Side-chain substitutions in a minibinder against RsfS

The binder covered a surface of RsfS, the ribosomal silencing factor of Salinispira pacifica, where hydrophobic strand residues met a short helical stretch and loops bearing aromatic, polar and charged side chains. All structures were computer models, and every effect on binding was predicted from them rather than measured.

Target sequence: MSENMSEQMNEQEIHREAVKNTARFMDEIKLEDVVTLDFQGKSSITDYYIIATVNSYGQLRGAVKRLHEYFYQQQIDCRGGKKQSEEDNWTLLDCDYFIIHLMTKEARAFYDLEKLWFEAERLETGA

Starting binder, 90 residues: MKEYQLKNEMVEADEKDPHIVYVSVEFENGVSVKAEIKADTDKEMNEKVKEALKSELEKLGVEERMIGAFAFIMGTLAANRFEDKMEENQ

Co-folded model of the target and the binder:
């Protein structure tokens, strides 16, 4: 539903729809186990996480490039992933009202971000 | 054991000095950690925030897994907000 959603939607609804569309895009480009967490306005630094598994450095680099291209087209400001000299096990993309975590399977299992917040709810995105 | 549940996090650049970033983590039990970090580059900001948060959270007995996650997330966000603020003051 990409047509003219802003006519009937407040900012929270616009953000929520953008997050849902982003998660669907991440699934379309074959990122694994895409999960979206909704903090329900209870976090001061962001409103959502989108967490996905990457299986190789090549997939990571390709995903970051495609996500930034996607965000440019969608008019979404997003930072990160371009100059990561850190390890390939966890990449963070900061899109202000949502944050994308691209993690290896091992890092994702260890840090278990899905359980970090008791009150975060899983958002159904179709992904 | 998991008495530390995240209530709030904050990252803000100082209004007058863009080299200063304030970070805080507040838990549901009322405990909080706050730091004022001064750095000249986004990379330095990242590292200093990570070190400050790890030190304070270890003193509180927060689980090592959570310390690592908070430090990584907050350090990365602090560096991003620092870089954004530096660009605004151009």

The binder's second helix ran from target F110, Y111 and L116, across W90 and L92, to the charged R79 and D94. Its first strand and the preceding loop lay against target S44, I45, W117 and F118. Each variant was made from, and compared with, the working design, meaning the best design up to that point. All substitutions were in the binder.

Variant 1. Q5->E in the opening loop, with R65->F, A69->Y and D84->L in the second helix, was predicted to bind worse. Y69 reached well beyond the alanine's contact with target W90, hydrogen bonding to Y49 and W117, but the other positions lost ground. E5 left target F118, F65 lacked the arginine's hydrogen bond to the target Y111 backbone, and L84 could not form the salt bridge to target R79, which binder E87 took up. Binder I73 also lost target L92 and H101. These losses may together have outweighed the tyrosine's gains.

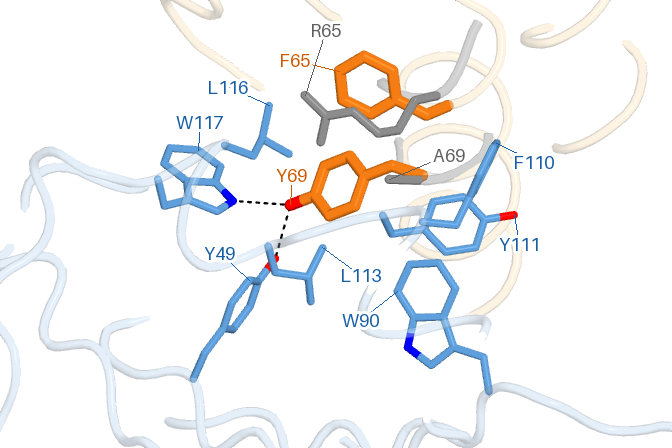
A69->Y and R65->F near target Y49, W90, F110, Y111 and W117, with old side chains in gray, new ones in orange and target residues in blue. Each close-up shows one of several predicted models, with close polar atoms joined by dashes; the text counts only contacts that most of the models share.

Variant 2. Q5->R alone was predicted to be tolerated, with no clear change in binding. Arginine lay against target F118 as glutamine had. Both have methylene groups that can rest on an aromatic ring, and the added charge found no partner. The starting binder remained the working design.

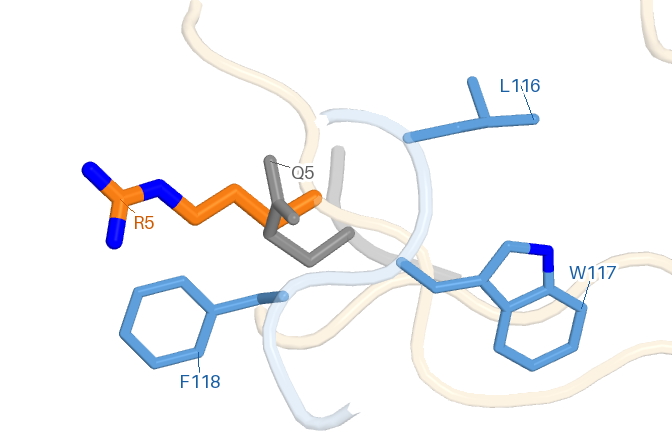
Q5->R beside target L116, W117 and F118.

Variant 3. E9->L, in the first strand, was predicted to bind better. The glutamate had rested against target I45 and W117, a hydrophobic setting poorly suited to a carboxylate. Leucine kept the I45 contact and added a hydrogen bond between its backbone and that of I45, while binder M10 settled against target S44. Sparing a charge the cost of shedding water probably helped, as may the closer fit of the strand. This became the working design.

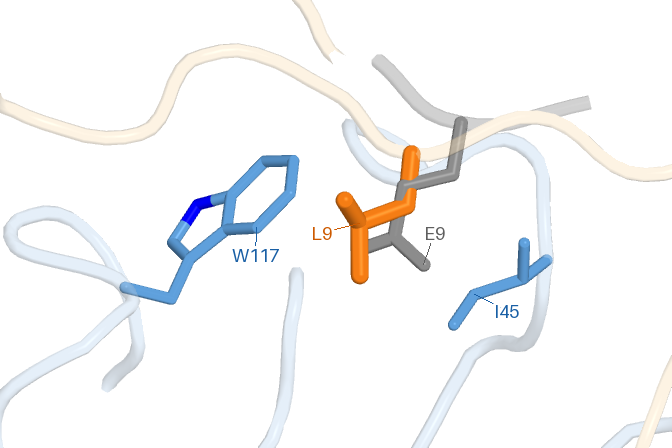
E9->L next to target I45 and W117.

Variant 4. F72->H, in the second helix, left predicted binding about the same. Phenylalanine had touched target W90 and L92. The smaller, more polar histidine ring kept W90 and hydrogen bonded to its backbone but lost L92, apparently an even trade. It was not adopted here.

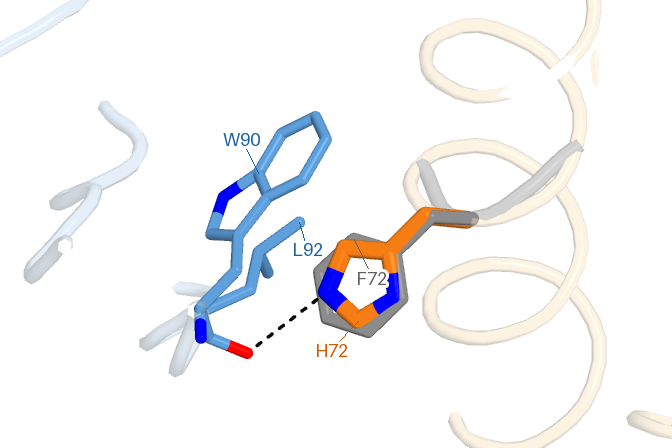
F72->H alongside target W90 and L92.

Variant 5. The prediction for A69->V, one helical turn earlier, was likewise neutral. Alanine had touched only target W90, whereas valine also reached Y111, L113, L116 and W117. The pocket evidently had room for a branched side chain, though the contacts did not explain why filling it brought no gain. A69 stayed.

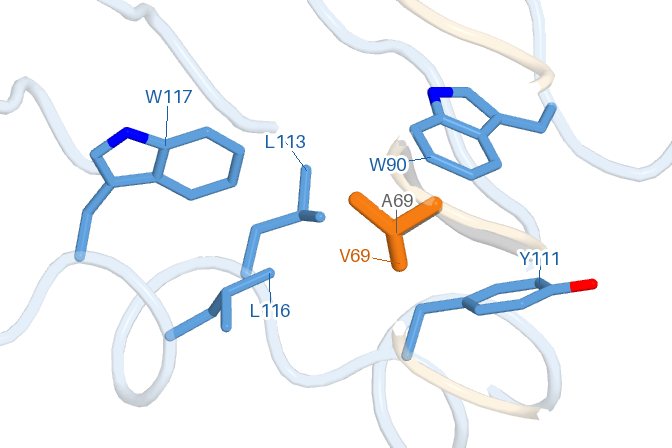
A69->V among target W90, Y111, L113, L116 and W117.

Variant 6. L6->F in the opening loop, combined with R65->K, M66->K and R81->A in the second helix, was predicted to bind far worse. F6 stayed on target W117 and gained backbone hydrogen bonds to L116 and F118. However, K65 lost the hydrogen bond to the target Y111 backbone, K66 brought a charge to target L116 where methionine had been, and A81 gave up the salt bridge to target D94. Any of the three helix changes could have contributed to the decline.

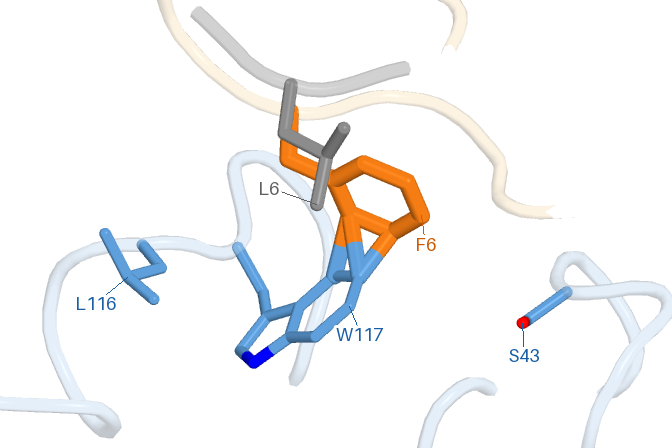
L6->F with target S43, L116 and W117.

Variant 7. E28->K, in a binder loop, was predicted to be tolerated without improving binding. It turned a like-charge approach to target E119 into a salt bridge. The pairing looked favorable, but charges between loops are often well screened by water, which may have left little to gain. The working design kept E28.

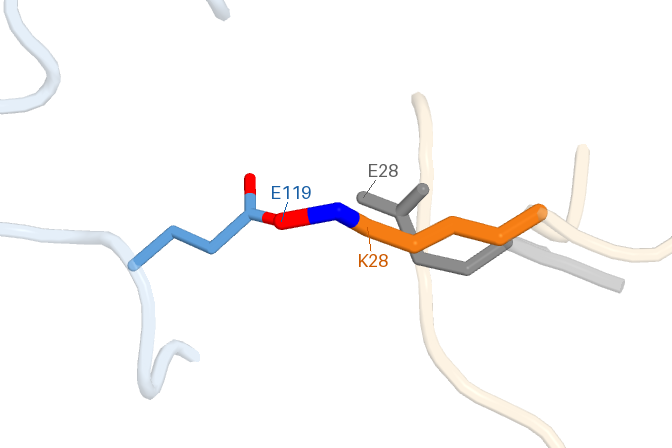
E28->K opposite target E119.

Variant 8. Together, L9->A in the strand, E28->T in the loop, and R65->L and F70->Y in the helix were predicted to be severely damaging. A9 still touched target I45 but lacked the backbone hydrogen bond, and L65 kept target F110 while losing the bond to Y111. T28 met target F118, and Y70 only grazed L116, as phenylalanine had. The binder shifted on the target, and its N8 lost the bond to the S44 backbone. Weaker anchoring of both strand and helix was a plausible cause.

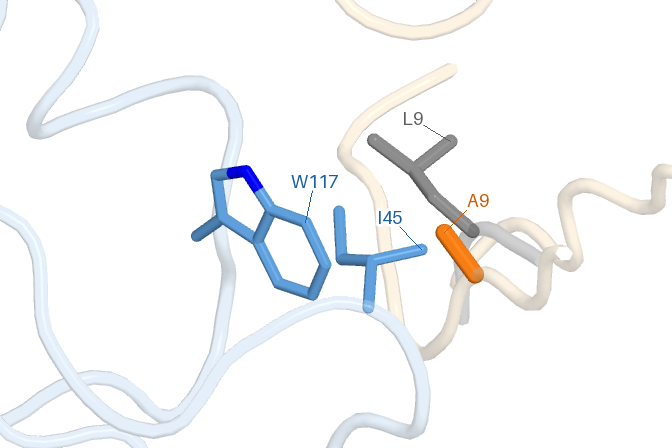
L9->A beside target I45 and W117.

Variant 9. Q5->L and N8->A near the start of the chain, with F72->K and L77->D in the helix, gave much worse predicted binding. L5 lay more fully on target F118, and K72 kept W90 and L92 while bonding to the W90 backbone. A8, however, lost both hydrogen bonds to target S44. Leucine 77 had fitted among target I45, D94 and I99, whereas aspartate lost I99 and set a negative charge beside D94. That repulsion and the missing serine bonds seemed the likeliest liabilities.

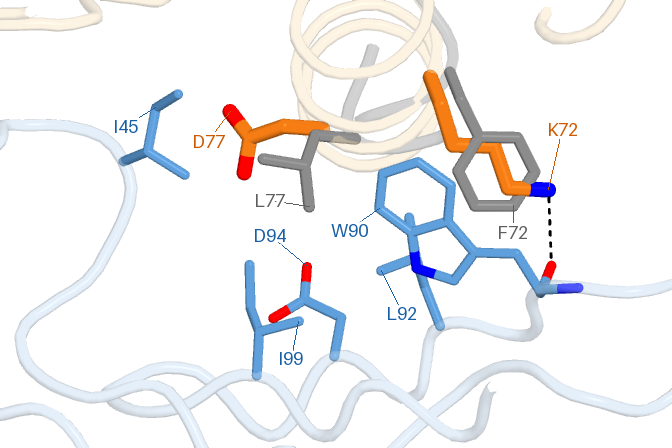
L77->D and F72->K with target I45, W90, L92, D94 and I99.

Variant 10. L6->K and E28->R in the loops, L9->V in the strand and N80->S in the helix were predicted to be tolerated as a group. K6 stayed on target W117 and added a salt bridge to E119, while R28 merely brushed F118. V9 kept target I45, with its backbone now bonding to S44, and S80 hydrogen bonded to target R79 and D94. Binder N8 and M10 each lost an S44 contact. Gains and losses may have cancelled, and none of these substitutions was kept.

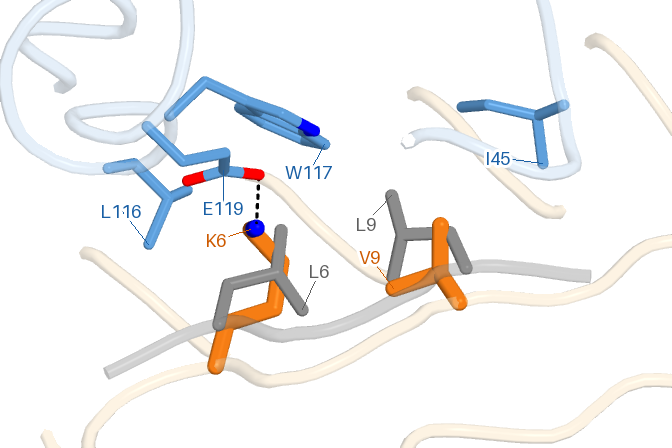
L9->V and L6->K near target I45, L116, W117 and E119.

Variant 11. N8->D in the strand, with F72->H, T76->F and E87->K in the helix, was predicted to be advantageous. D8 preserved the hydrogen bonds to the side chain and backbone of target S44 and sat more closely against it. Threonine 76 had touched only target L92, but phenylalanine spread over G80, L92, L93 and D94. H72 bonded to the target W90 backbone and kept L92, which binder I73 lost, and position 87 had no lasting contact before or after. The broad ring at 76 was an attractive explanation, especially as H72 alone had been neutral, but no variant isolated it. All four substitutions entered the working design.

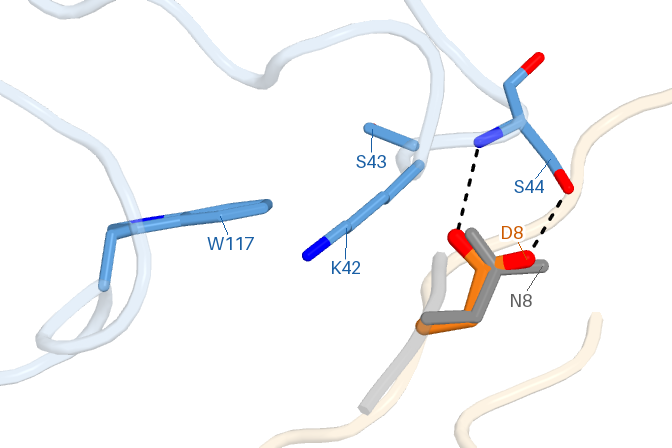
N8->D with target K42, S43, S44 and W117.

Variant 12. M1->L, at the binder's N-terminus, made no appreciable difference to predicted binding. Neither side chain held a contact with the target, so exchanging one hydrophobic residue for another had little to act on. M1 was retained.

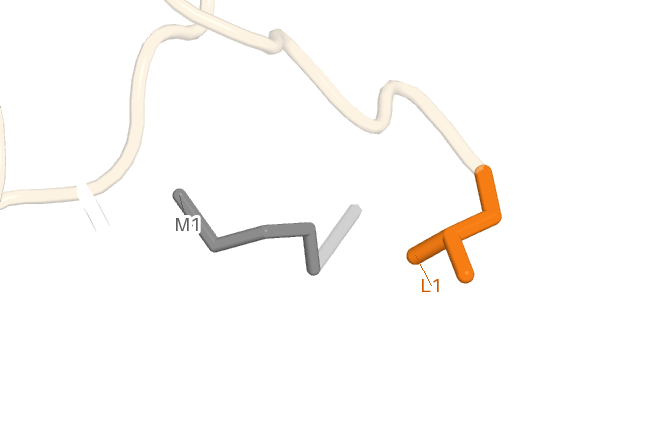
M1->L, with the old binder laid onto the new pose and no target residue near enough to draw.

Variant 13. L9->V by itself was predicted to bind about as well as the working design. In that design's model, the strand's leucine touched target I45 and W117, while the shorter valine reached only I45. Binder F70 replaced R65 in a contact with target L116. A modest hydrophobic side chain on I45 seemed sufficient, though L9 stayed in place.

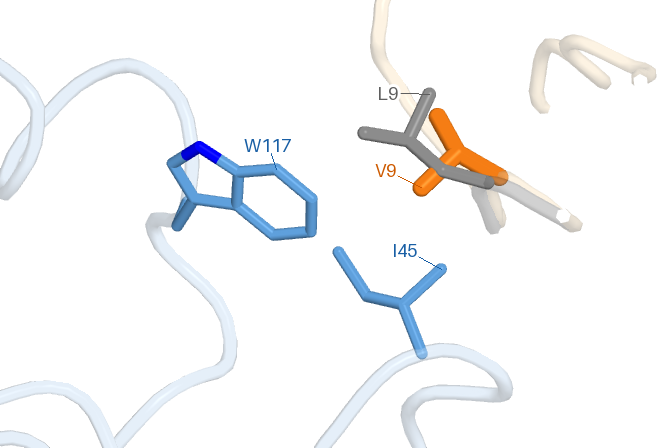
L9->V against target I45, with W117 nearby.

Variant 14. D8->Y, at the neighboring strand position, was predicted to bind worse. Aspartate had made two hydrogen bonds to target S44, and tyrosine made neither, hardly reaching the serine. As a lone substitution, this gave good evidence that the site preferred a short polar group, presumably because the tyrosine hydroxyl lay too far out to make the same bonds.

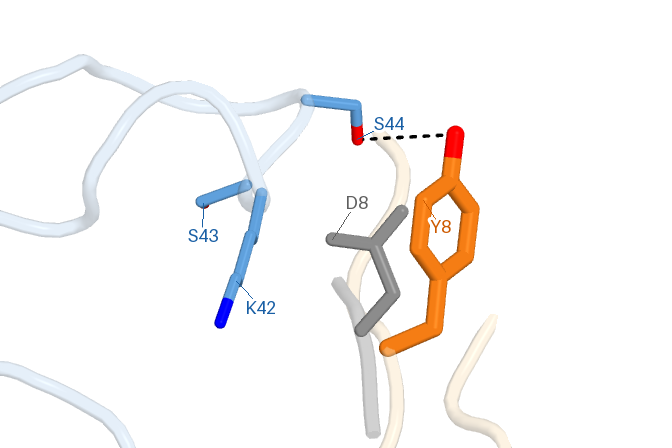
D8->Y near target K42, S43 and S44.

Variant 15. L9->Y in the strand, plus R65->F, I73->E and L77->E in the helix, was predicted to be heavily damaging. Y9 kept target I45 and W117, and both Y9 and E73 hydrogen bonded to target Y49. Yet E73 abandoned the isoleucine's contacts with W90 and H101, E77 lost I99 and approached the like-charged D94, and F65 lost L116 and the Y111 backbone bond. Placing two carboxylates against a largely hydrophobic surface probably cost more than the new bonds returned.

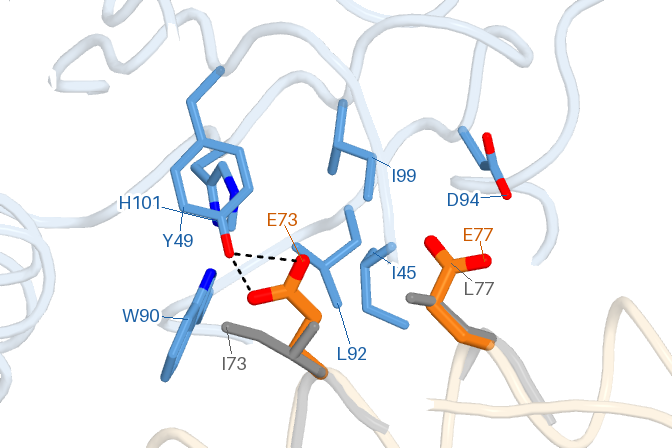
I73->E and L77->E facing target I45, Y49, W90, L92, D94, I99 and H101.

Variant 16. For D84->W, late in the helix, the prediction was essentially unchanged binding. The salt bridge to target R79 disappeared, and tryptophan found no stable contact. Binder N80 lost target R79 and D94, while binder R81 gained hydrogen bonds to the backbones of target I45 and D96. The salt bridge thus appeared dispensable, perhaps because the polar network could rearrange. D84 remained.

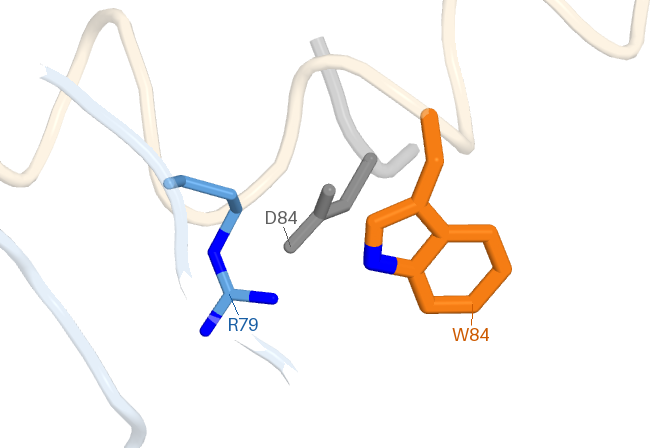
D84->W near target R79.

Variant 17. L6->A and E28->M in the loops, with F76->W and R81->F in the helix, were predicted to bind far worse. A6 still touched target W117 and gained a backbone bond to L116, and M28 met F118. W76, though larger than phenylalanine, lost its spread over the target strand and only skimmed L92. F81 made no lasting contact, and target D94 lost both its salt bridge and its hydrogen bond from binder N80. A poorly fitting ring and the loss of D94's partners could each have mattered.

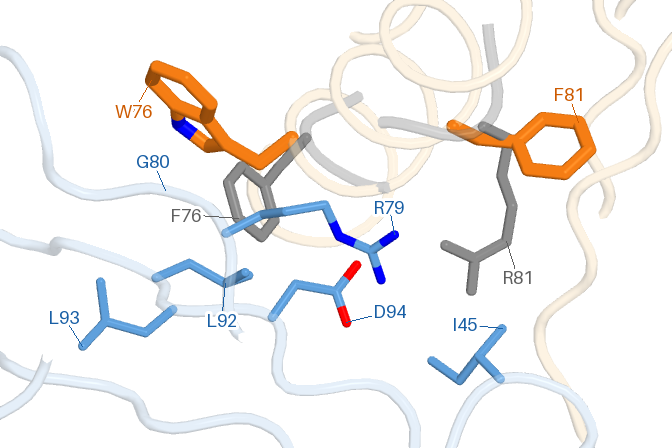
F76->W and R81->F around target R79, G80, L92, L93 and D94.

Variant 18. Q5->M in the loop, L9->I in the strand, and I73->F and D84->R in the helix also gave far worse predicted binding. M5 and I9 preserved the earlier contacts. F73 extended beyond target W90 and H101 to I45, Y49, L92, I99 and W117, and R84 exchanged target R79 for salt bridges to target D77 and D94. Binder H72 lost target L92, binder R65 lost L116, and binder K87 came near the like-charged R79. The contacts did not readily explain so large a drop, although crowding by F73 was possible.

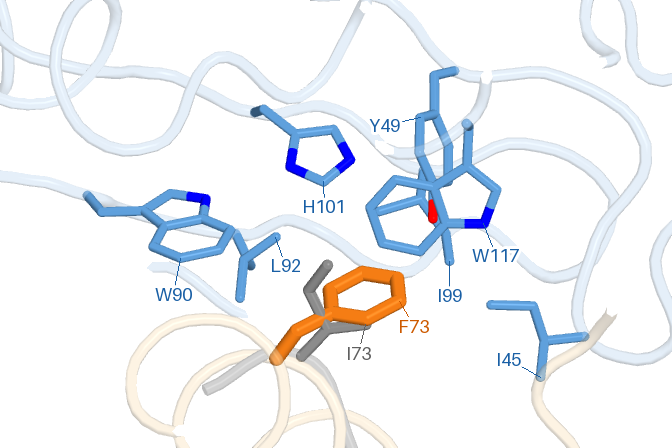
I73->F among target I45, Y49, W90, L92, I99, H101 and W117.

The best design overall was variant 11, carrying N8->D, E9->L, F72->H, T76->F and E87->K. It was predicted to bind far better than the starting binder, and its interface was modelled with confidence.

Final sequence: MKEYQLKDLMVEADEKDPHIVYVSVEFENGVSVKAEIKADTDKEMNEKVKEALKSELEKLGVEERMIGAFAHIMGFLAANRFEDKMKENQ

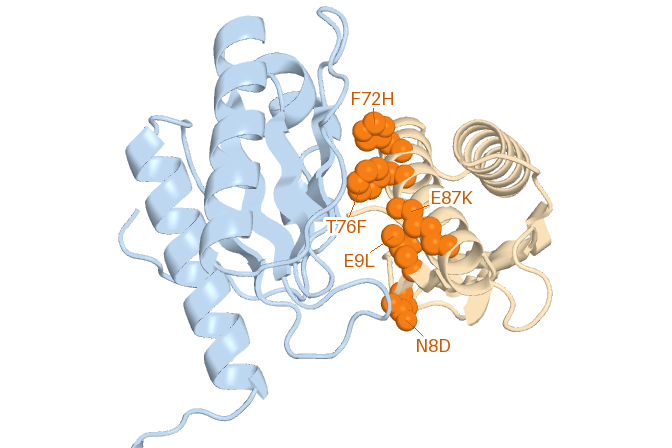
The whole final complex, with the target in pale blue, the binder in pale orange and side chains that differ from the start as orange spheres.

The clearest preferences lay in the binder's first strand. The predictions favored a short hydrogen-bonding residue at position 8, aspartate or asparagine, facing target S44, and leucine or valine at position 9 against target I45. A bulky ring at 8 and glutamate at 9 were both disfavored.

Along the helix, the favored design placed histidine at 72 on target W90, where phenylalanine had also served, isoleucine at 73 on W90 and H101, phenylalanine at 76 across L92 and its neighbors, and leucine at 77 between I45 and I99. Arginines flanked this core, with R65 bonding to the target Y111 backbone and R81 pairing with target D94. The predictions argued against replacing either arginine, putting acids at 73 or 77, or enlarging 73 or 76 further, although those changes were only tested in combinations. Positions 1, 5, 28, 69 and 84 each tolerated a single substitution, and neither extra contacts nor an extra salt bridge was enough in itself to improve predicted binding.